Designing a minibinder against a PemK/MazF family toxin

A phenylalanine sits on a strand of our target, beside a loop that carries a tyrosine, an isoleucine and a proline. Together they make a largely nonpolar patch with charged residues at its rim. The target is a bacterial PemK/MazF family toxin from a type II toxin-antitoxin system, and our binder is a helical protein of 63 residues.

Target sequence: MYNQREIVLVPFPYSDLTSVKRRPVVILSNNRFNENRKDLVVAAITSKEFTDEYSVIITNNELEYGILPEPSVIKISKLFTIHKSKVVKKFSILNHSSFEEVTKKLRLLFENG

Starting binder: SLKERRRKSHQAVAEYAFEQYESAVKESPEAAEHARRIIRSLMKDFEDNGVSQEMLDELRAVL

Every structure and outcome here comes from a computer model, so take each as plausible but untested by experiment.

That phenylalanine is the target's F91, and the loop runs from E64 to E70. The binder's first helix lies across both, with its glutamates reaching the target's K89, R22 and K21, while its second helix meets the target's I67 and P69. Edits are always in the binder. Each variant is made from the best design so far and compared with it, and its edits are dropped unless we say they are kept.

1. Y16L+E19P+E27D+F46M is predicted to be very harmful. The model cannot place this variant reliably, so we have only the old contacts to go on. Binder Y16 lay against the target's L9, P69 and F91, E19 and E27 paired with its R22 and K21, and F46 touched its I67. Proline may disrupt the first helix, but we cannot single out a cause.

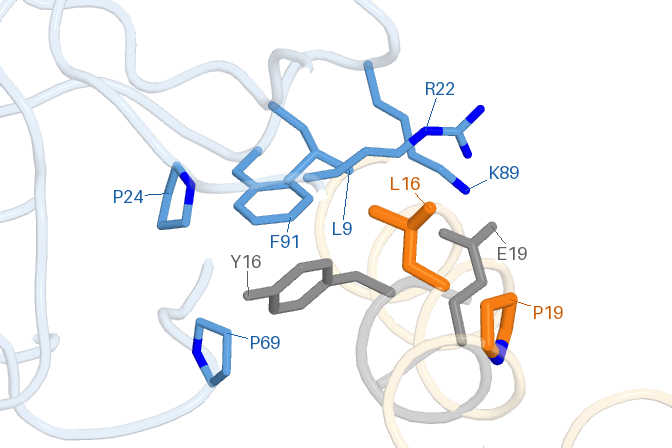
Y16L and E19P, laid onto the earlier design's pose near target L9, R22, P69 and F91, with old side chains gray, new ones orange and target residues blue. Dashes in these pictures mark polar contacts in a single prediction; the text counts only contacts that most of the models share.

2. R6T is predicted to bind better. Arginine only grazed the target's Y65, and threonine only grazes Y65 and G66. The clearer change is one turn along the helix, where binder S9 gains a hydrogen bond to the backbone of target I67. Perhaps the shorter side chain lets the helix settle against the loop. We keep R6T.

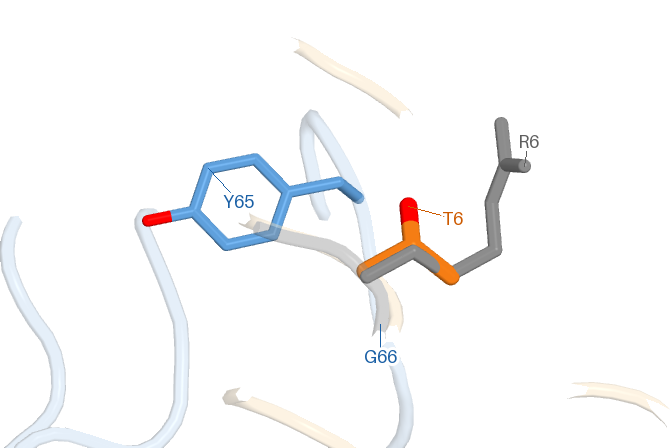
R6T beside target Y65 and G66.

3. With R5S+H10M+A12S+Y16W, predicted affinity is much lower. No dependable binding position emerges. All the edited residues faced the target: R5 against its Y65, H10 against G66 and I67, A12 against K89 and F91, and Y16 against L9, P69 and F91. Tryptophan may be too bulky here, though any of these edits could contribute.

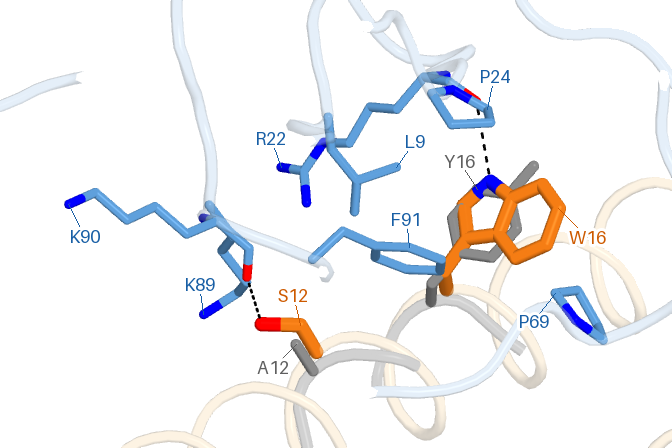
Y16W and A12S near target L9, P69, K89 and F91.

4. V13A is computed to be strongly unfavorable. Valine sits among the target's I67, P69 and F91, bridging loop and strand. Alanine still meets the loop but no longer reaches F91, which probably leaves a gap in the middle of the interface. New contacts from binder Y16 to target P24, and from binder I38 to target P69, do not compensate.

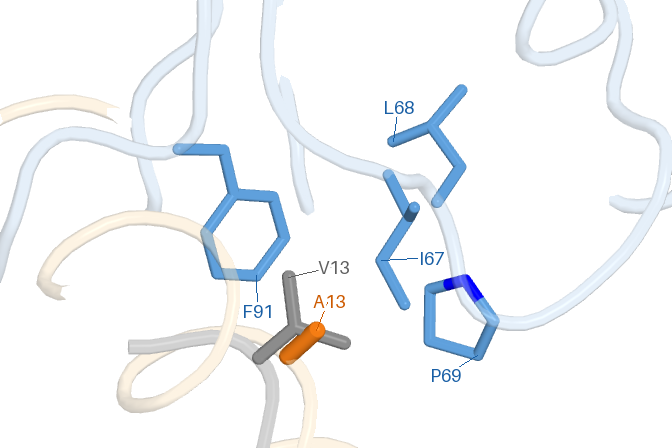
V13A among target I67, P69 and F91.

5. S9V is a far poorer predicted binder. Serine rested on the target's Y65 and hydrogen-bonded to the backbone of its I67 and F91. Valine presses on Y65 and F91 but makes neither bond, and binder H10 slips off target G66. The binder's backbone at positions 5 and 6 does gain hydrogen bonds to Y65. Still, the likely lesson is that exposed target backbone needs a polar partner here, even amid nonpolar side chains.

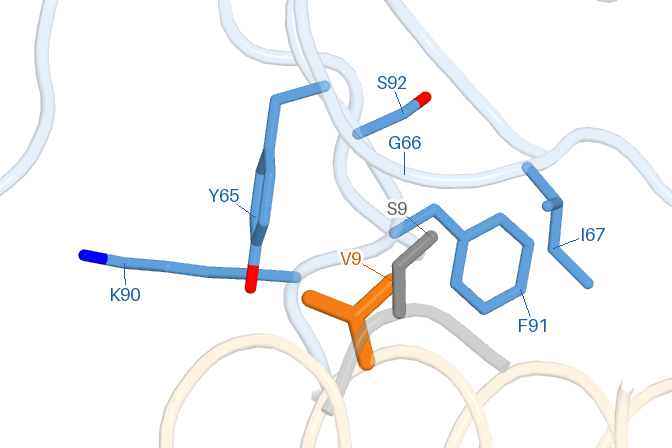
S9V near target Y65, I67 and F91.

6. E15Q+I38N is predicted to be harmless, though no improvement. On the first helix, the salt bridge to target K89 becomes a hydrogen bond. On the second, an isoleucine that brushed target P69 and E70 gives way to an asparagine bonded to the backbone of P69. Either both edits matter little, or a loss offsets a gain.

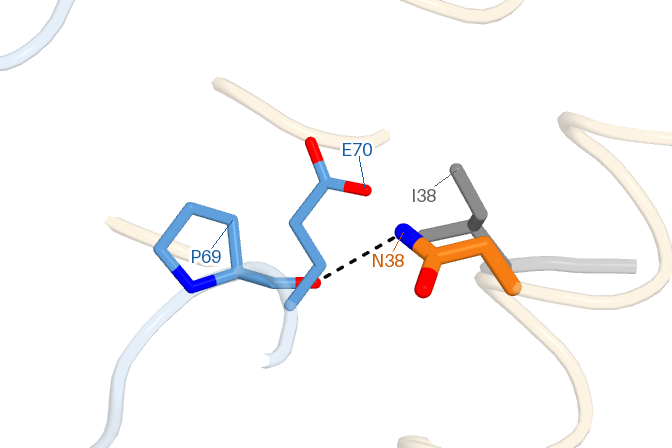
I38N beside target P69 and E70.

7. T6H+H10S is predicted to bind much worse. The new histidine at 6 engages the target more than threonine did, leaning on Y65 and hydrogen-bonding to the backbone of G66. But position 10, which covered target G66 and I67, now hardly reaches I67, and binder S9 loses its packing against Y65. A histidine at 6 apparently cannot stand in for one at 10.

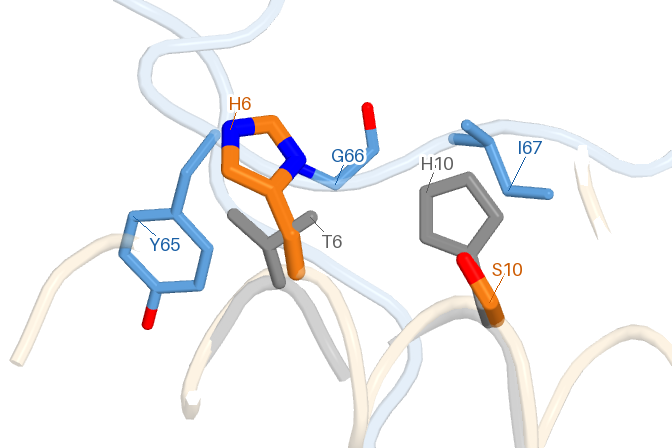
T6H and H10S along target Y65, G66 and I67.

8. L2R+R5Y+H10Y+E19D is computed to be highly unfavorable. Binder positions 2 and 5 still lie on target Y65, Y5 adds a hydrogen bond to target E6, and Y10 still covers target G66 and I67. However, the shorter aspartate at 19 loses the salt bridge to target R22, and binder S9 gives up both its packing on Y65 and its bond to I67. Those losses may outweigh the gains, which include binder I38 meeting target P69.

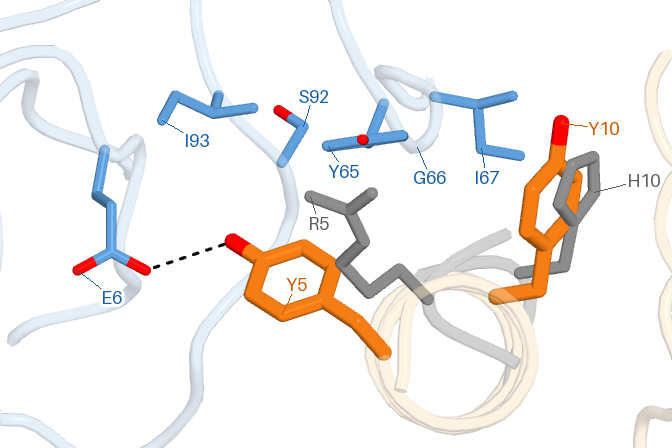
H10Y and R5Y near target E6, Y65, G66 and I67.

9. For V13L, predicted affinity is far lower. Leucine is larger than valine, yet it too loses target F91 while keeping I67 and P69. Binder S9 also loses its bond to I67, and binder Y16 comes off P69. With both alanine and leucine faring badly, this spot seems to select for shape as well as nonpolar character.

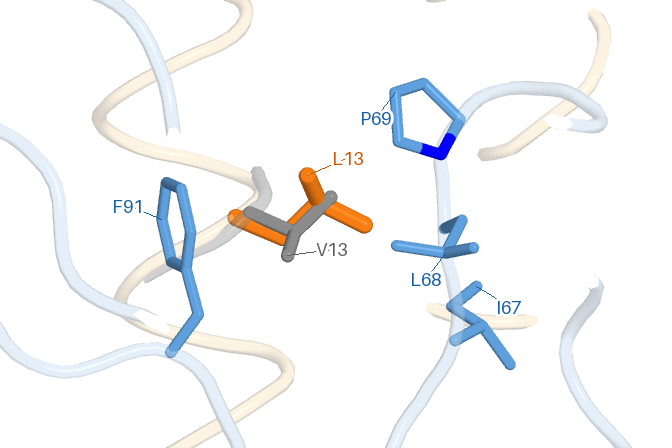
V13L among target I67, P69 and F91.

10. H10Q is predicted to be severely harmful. Histidine lay over the target's G66 and I67, and with glutamine the model finds no convincing arrangement of the complex. Glycine has no side chain, so a compact, flat ring may fit closely over that stretch in a way a flexible amide cannot.

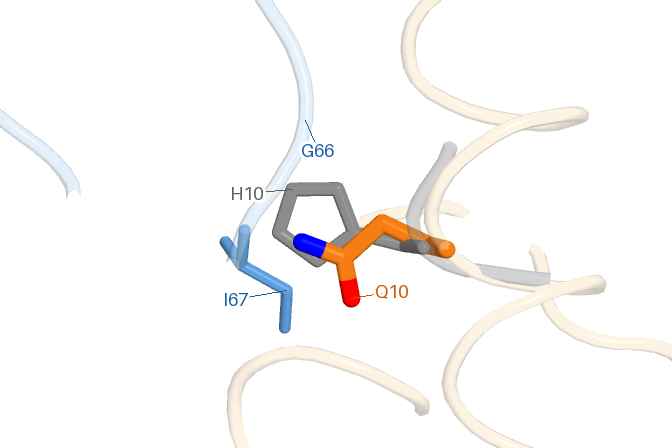
H10Q beside target G66 and I67.

11. Y16L, this time alone, is a much poorer predicted binder. Leucine keeps the target's L9 and F91 but loses P69, and binder S9 again loses its bond to target I67. The tyrosine ring probably has the reach to span strand and loop. This edit could by itself account for much of the loss in variant 1.

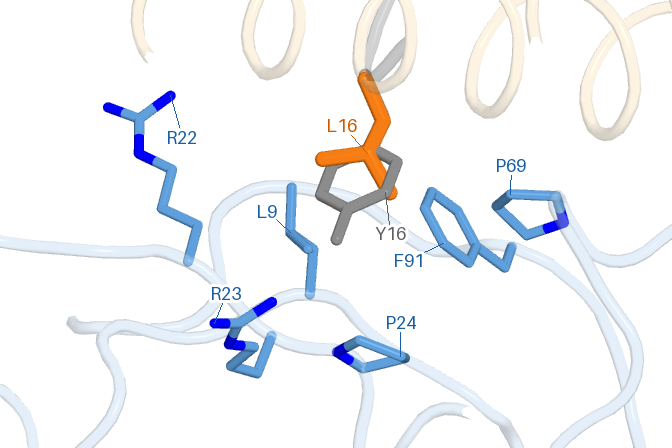
Y16L near target L9, P69 and F91.

12. T6R+E30A+I38V+V62I is predicted to bind worse. Binder positions 30 and 62 have no lasting contact with the target before or after, and V38 sits more firmly on target P69 and E70 than isoleucine did. Arginine at 6 still only skims the loop, but the bond from binder S9 to target I67 disappears. That mirrors variant 2 and makes T6R the likeliest cause.

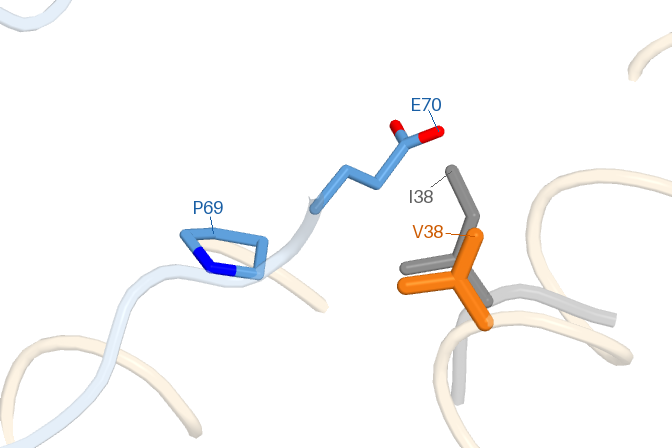
I38V beside target P69 and E70.

13. H34K+I38L is computed to be favorable. Neither histidine nor lysine at 34 holds a contact with the target, and leucine at 38 brushes target P69 and E70 just as isoleucine did. The contacts do not explain the gain, although both new residues generally suit helices better than the old ones. Both edits are carried forward.

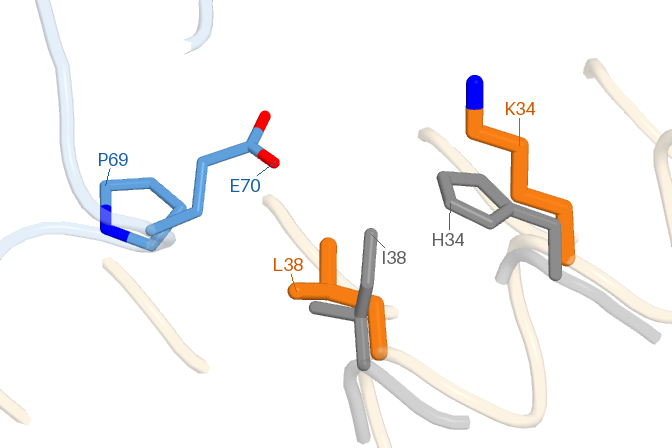
I38L and H34K, with target P69 and E70.

14. H10W+V13W is predicted to be very harmful. The model gives no trustworthy placement. The old residues fitted against the target's G66, I67, P69 and F91, and there is probably no room for two tryptophans on consecutive turns of the helix.

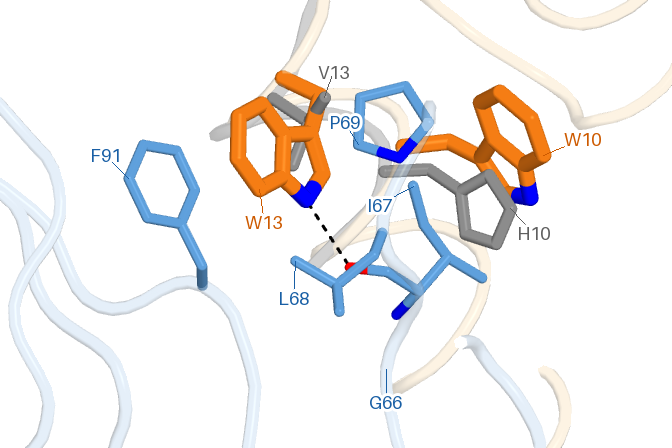
V13W and H10W near target G66, I67, P69 and F91.

15. V13G+E15Q+E27N+L38V has a much lower predicted affinity. Again the binder's position is unresolved. Glycine removes the side chain that met target I67, P69 and F91, and it tends to loosen helices, so it is our main suspect. E15Q also removes the charge paired with target K89, while binder E27 and L38 had only faint contacts to lose.

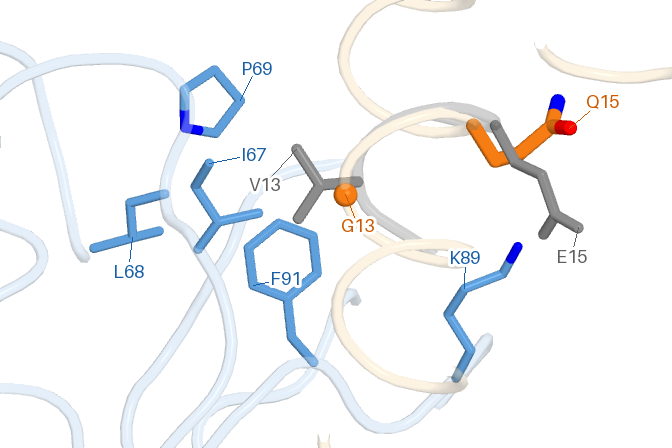
V13G and E15Q near target I67, P69, K89 and F91.

16. R5K+Q20E+A32V+L42N is a better predicted binder. Lysine at 5 lies on target Y65 as arginine did, position 20 still only grazes target R22, and position 32 stays clear of the target. At 42, leucine's packing on target P69 becomes an asparagine hydrogen bond to that proline's backbone, and binder L38 now settles onto P69. This arrangement could serve both the proline's ring and its carbonyl, but no edit is tested alone. We keep all four.

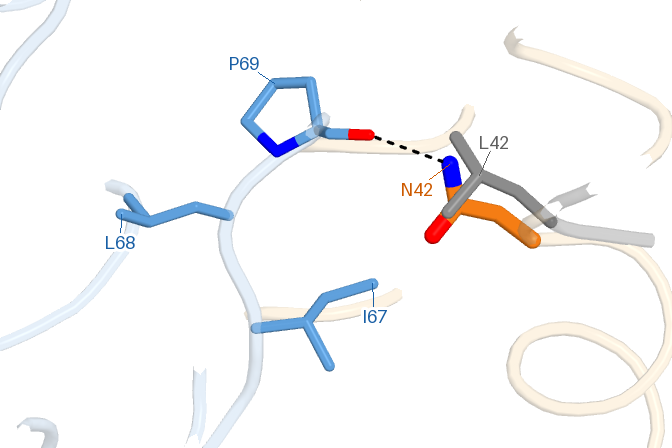
L42N near target I67, L68 and P69.

17. A17L+R36Q leaves predicted affinity about the same. Leucine at 17 just reaches target P69, which alanine did not, while binder L38 loses its packing there. Position 36 stays out of the interface. We may simply be trading one contact with the proline for another.

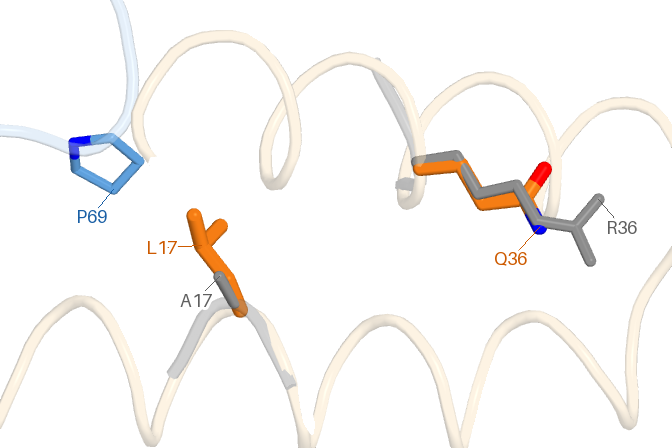
A17L and R36Q, with target P69.

18. V13M+N42I is computed to be unfavorable. Methionine keeps valine's partners, target I67, P69 and F91. Isoleucine at 42 trades the backbone hydrogen bond for packing on I67 and P69, and binder D45 also meets I67. Yet binder S9 loses its bond to I67 and binder Y16 leaves P69, just as with V13L. A longer side chain at 13 may displace its neighbors, though N42I could share the blame.

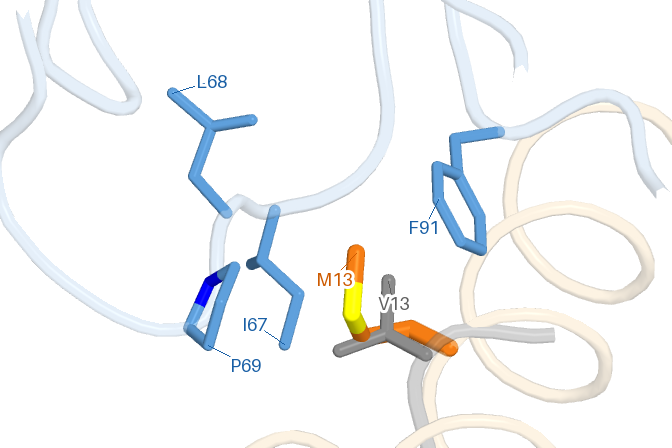
V13M among target I67, P69 and F91.

The best design overall is variant 16, which carries R5K+R6T+Q20E+A32V+H34K+I38L+L42N. It is predicted to bind far better than the starting design, and the model is confident about its interface.

Final binder: SLKEKTRKSHQAVAEYAFEEYESAVKESPEAVEKARRLIRSNMKDFEDNGVSQEMLDELRAVL

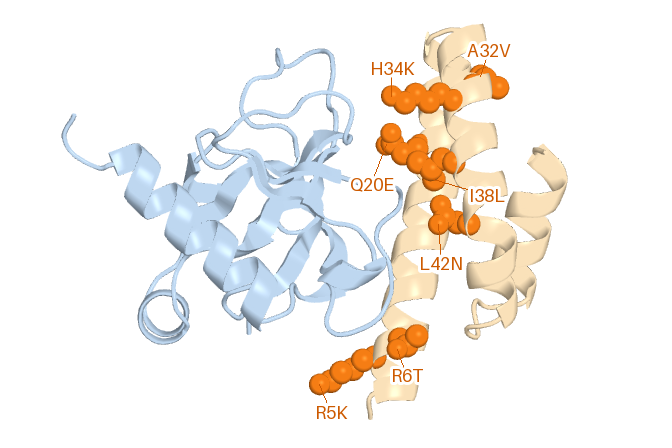
The whole final complex, with the target pale blue, the binder pale orange and side chains that differ from the start as orange spheres.

So what does this target want? The predictions favor four residues on the binder's first helix, each sensitive to a single edit. Serine at 9 hydrogen-bonds to the backbone of target I67 and F91. Histidine at 10 covers target G66 and I67. Valine at 13 fits among target I67, P69 and F91, and tyrosine at 16 spans target L9, P69 and F91. Nearby, they favor threonine over arginine at binder position 6.

Around that core, the evidence comes from combined edits and is less certain. Binder L2 and K5 rest on target Y65, and binder A12 on target F91. Binder E15 pairs with target K89, and E19 with both R22 and K89, although the charge at 15 may be dispensable. On the second helix, the predictions favor leucine at 38 against target P69, asparagine at 42 bonded to its backbone, and the original phenylalanine at 46 on target I67.

They argue against shrinking or enlarging the valine at 13, making position 9 nonpolar, and replacing the rings at 10 and 16. Above all, they favor keeping the hydrogen bond from binder S9 to target I67, since every variant seen to lose it is predicted to bind worse, whatever contacts it adds elsewhere.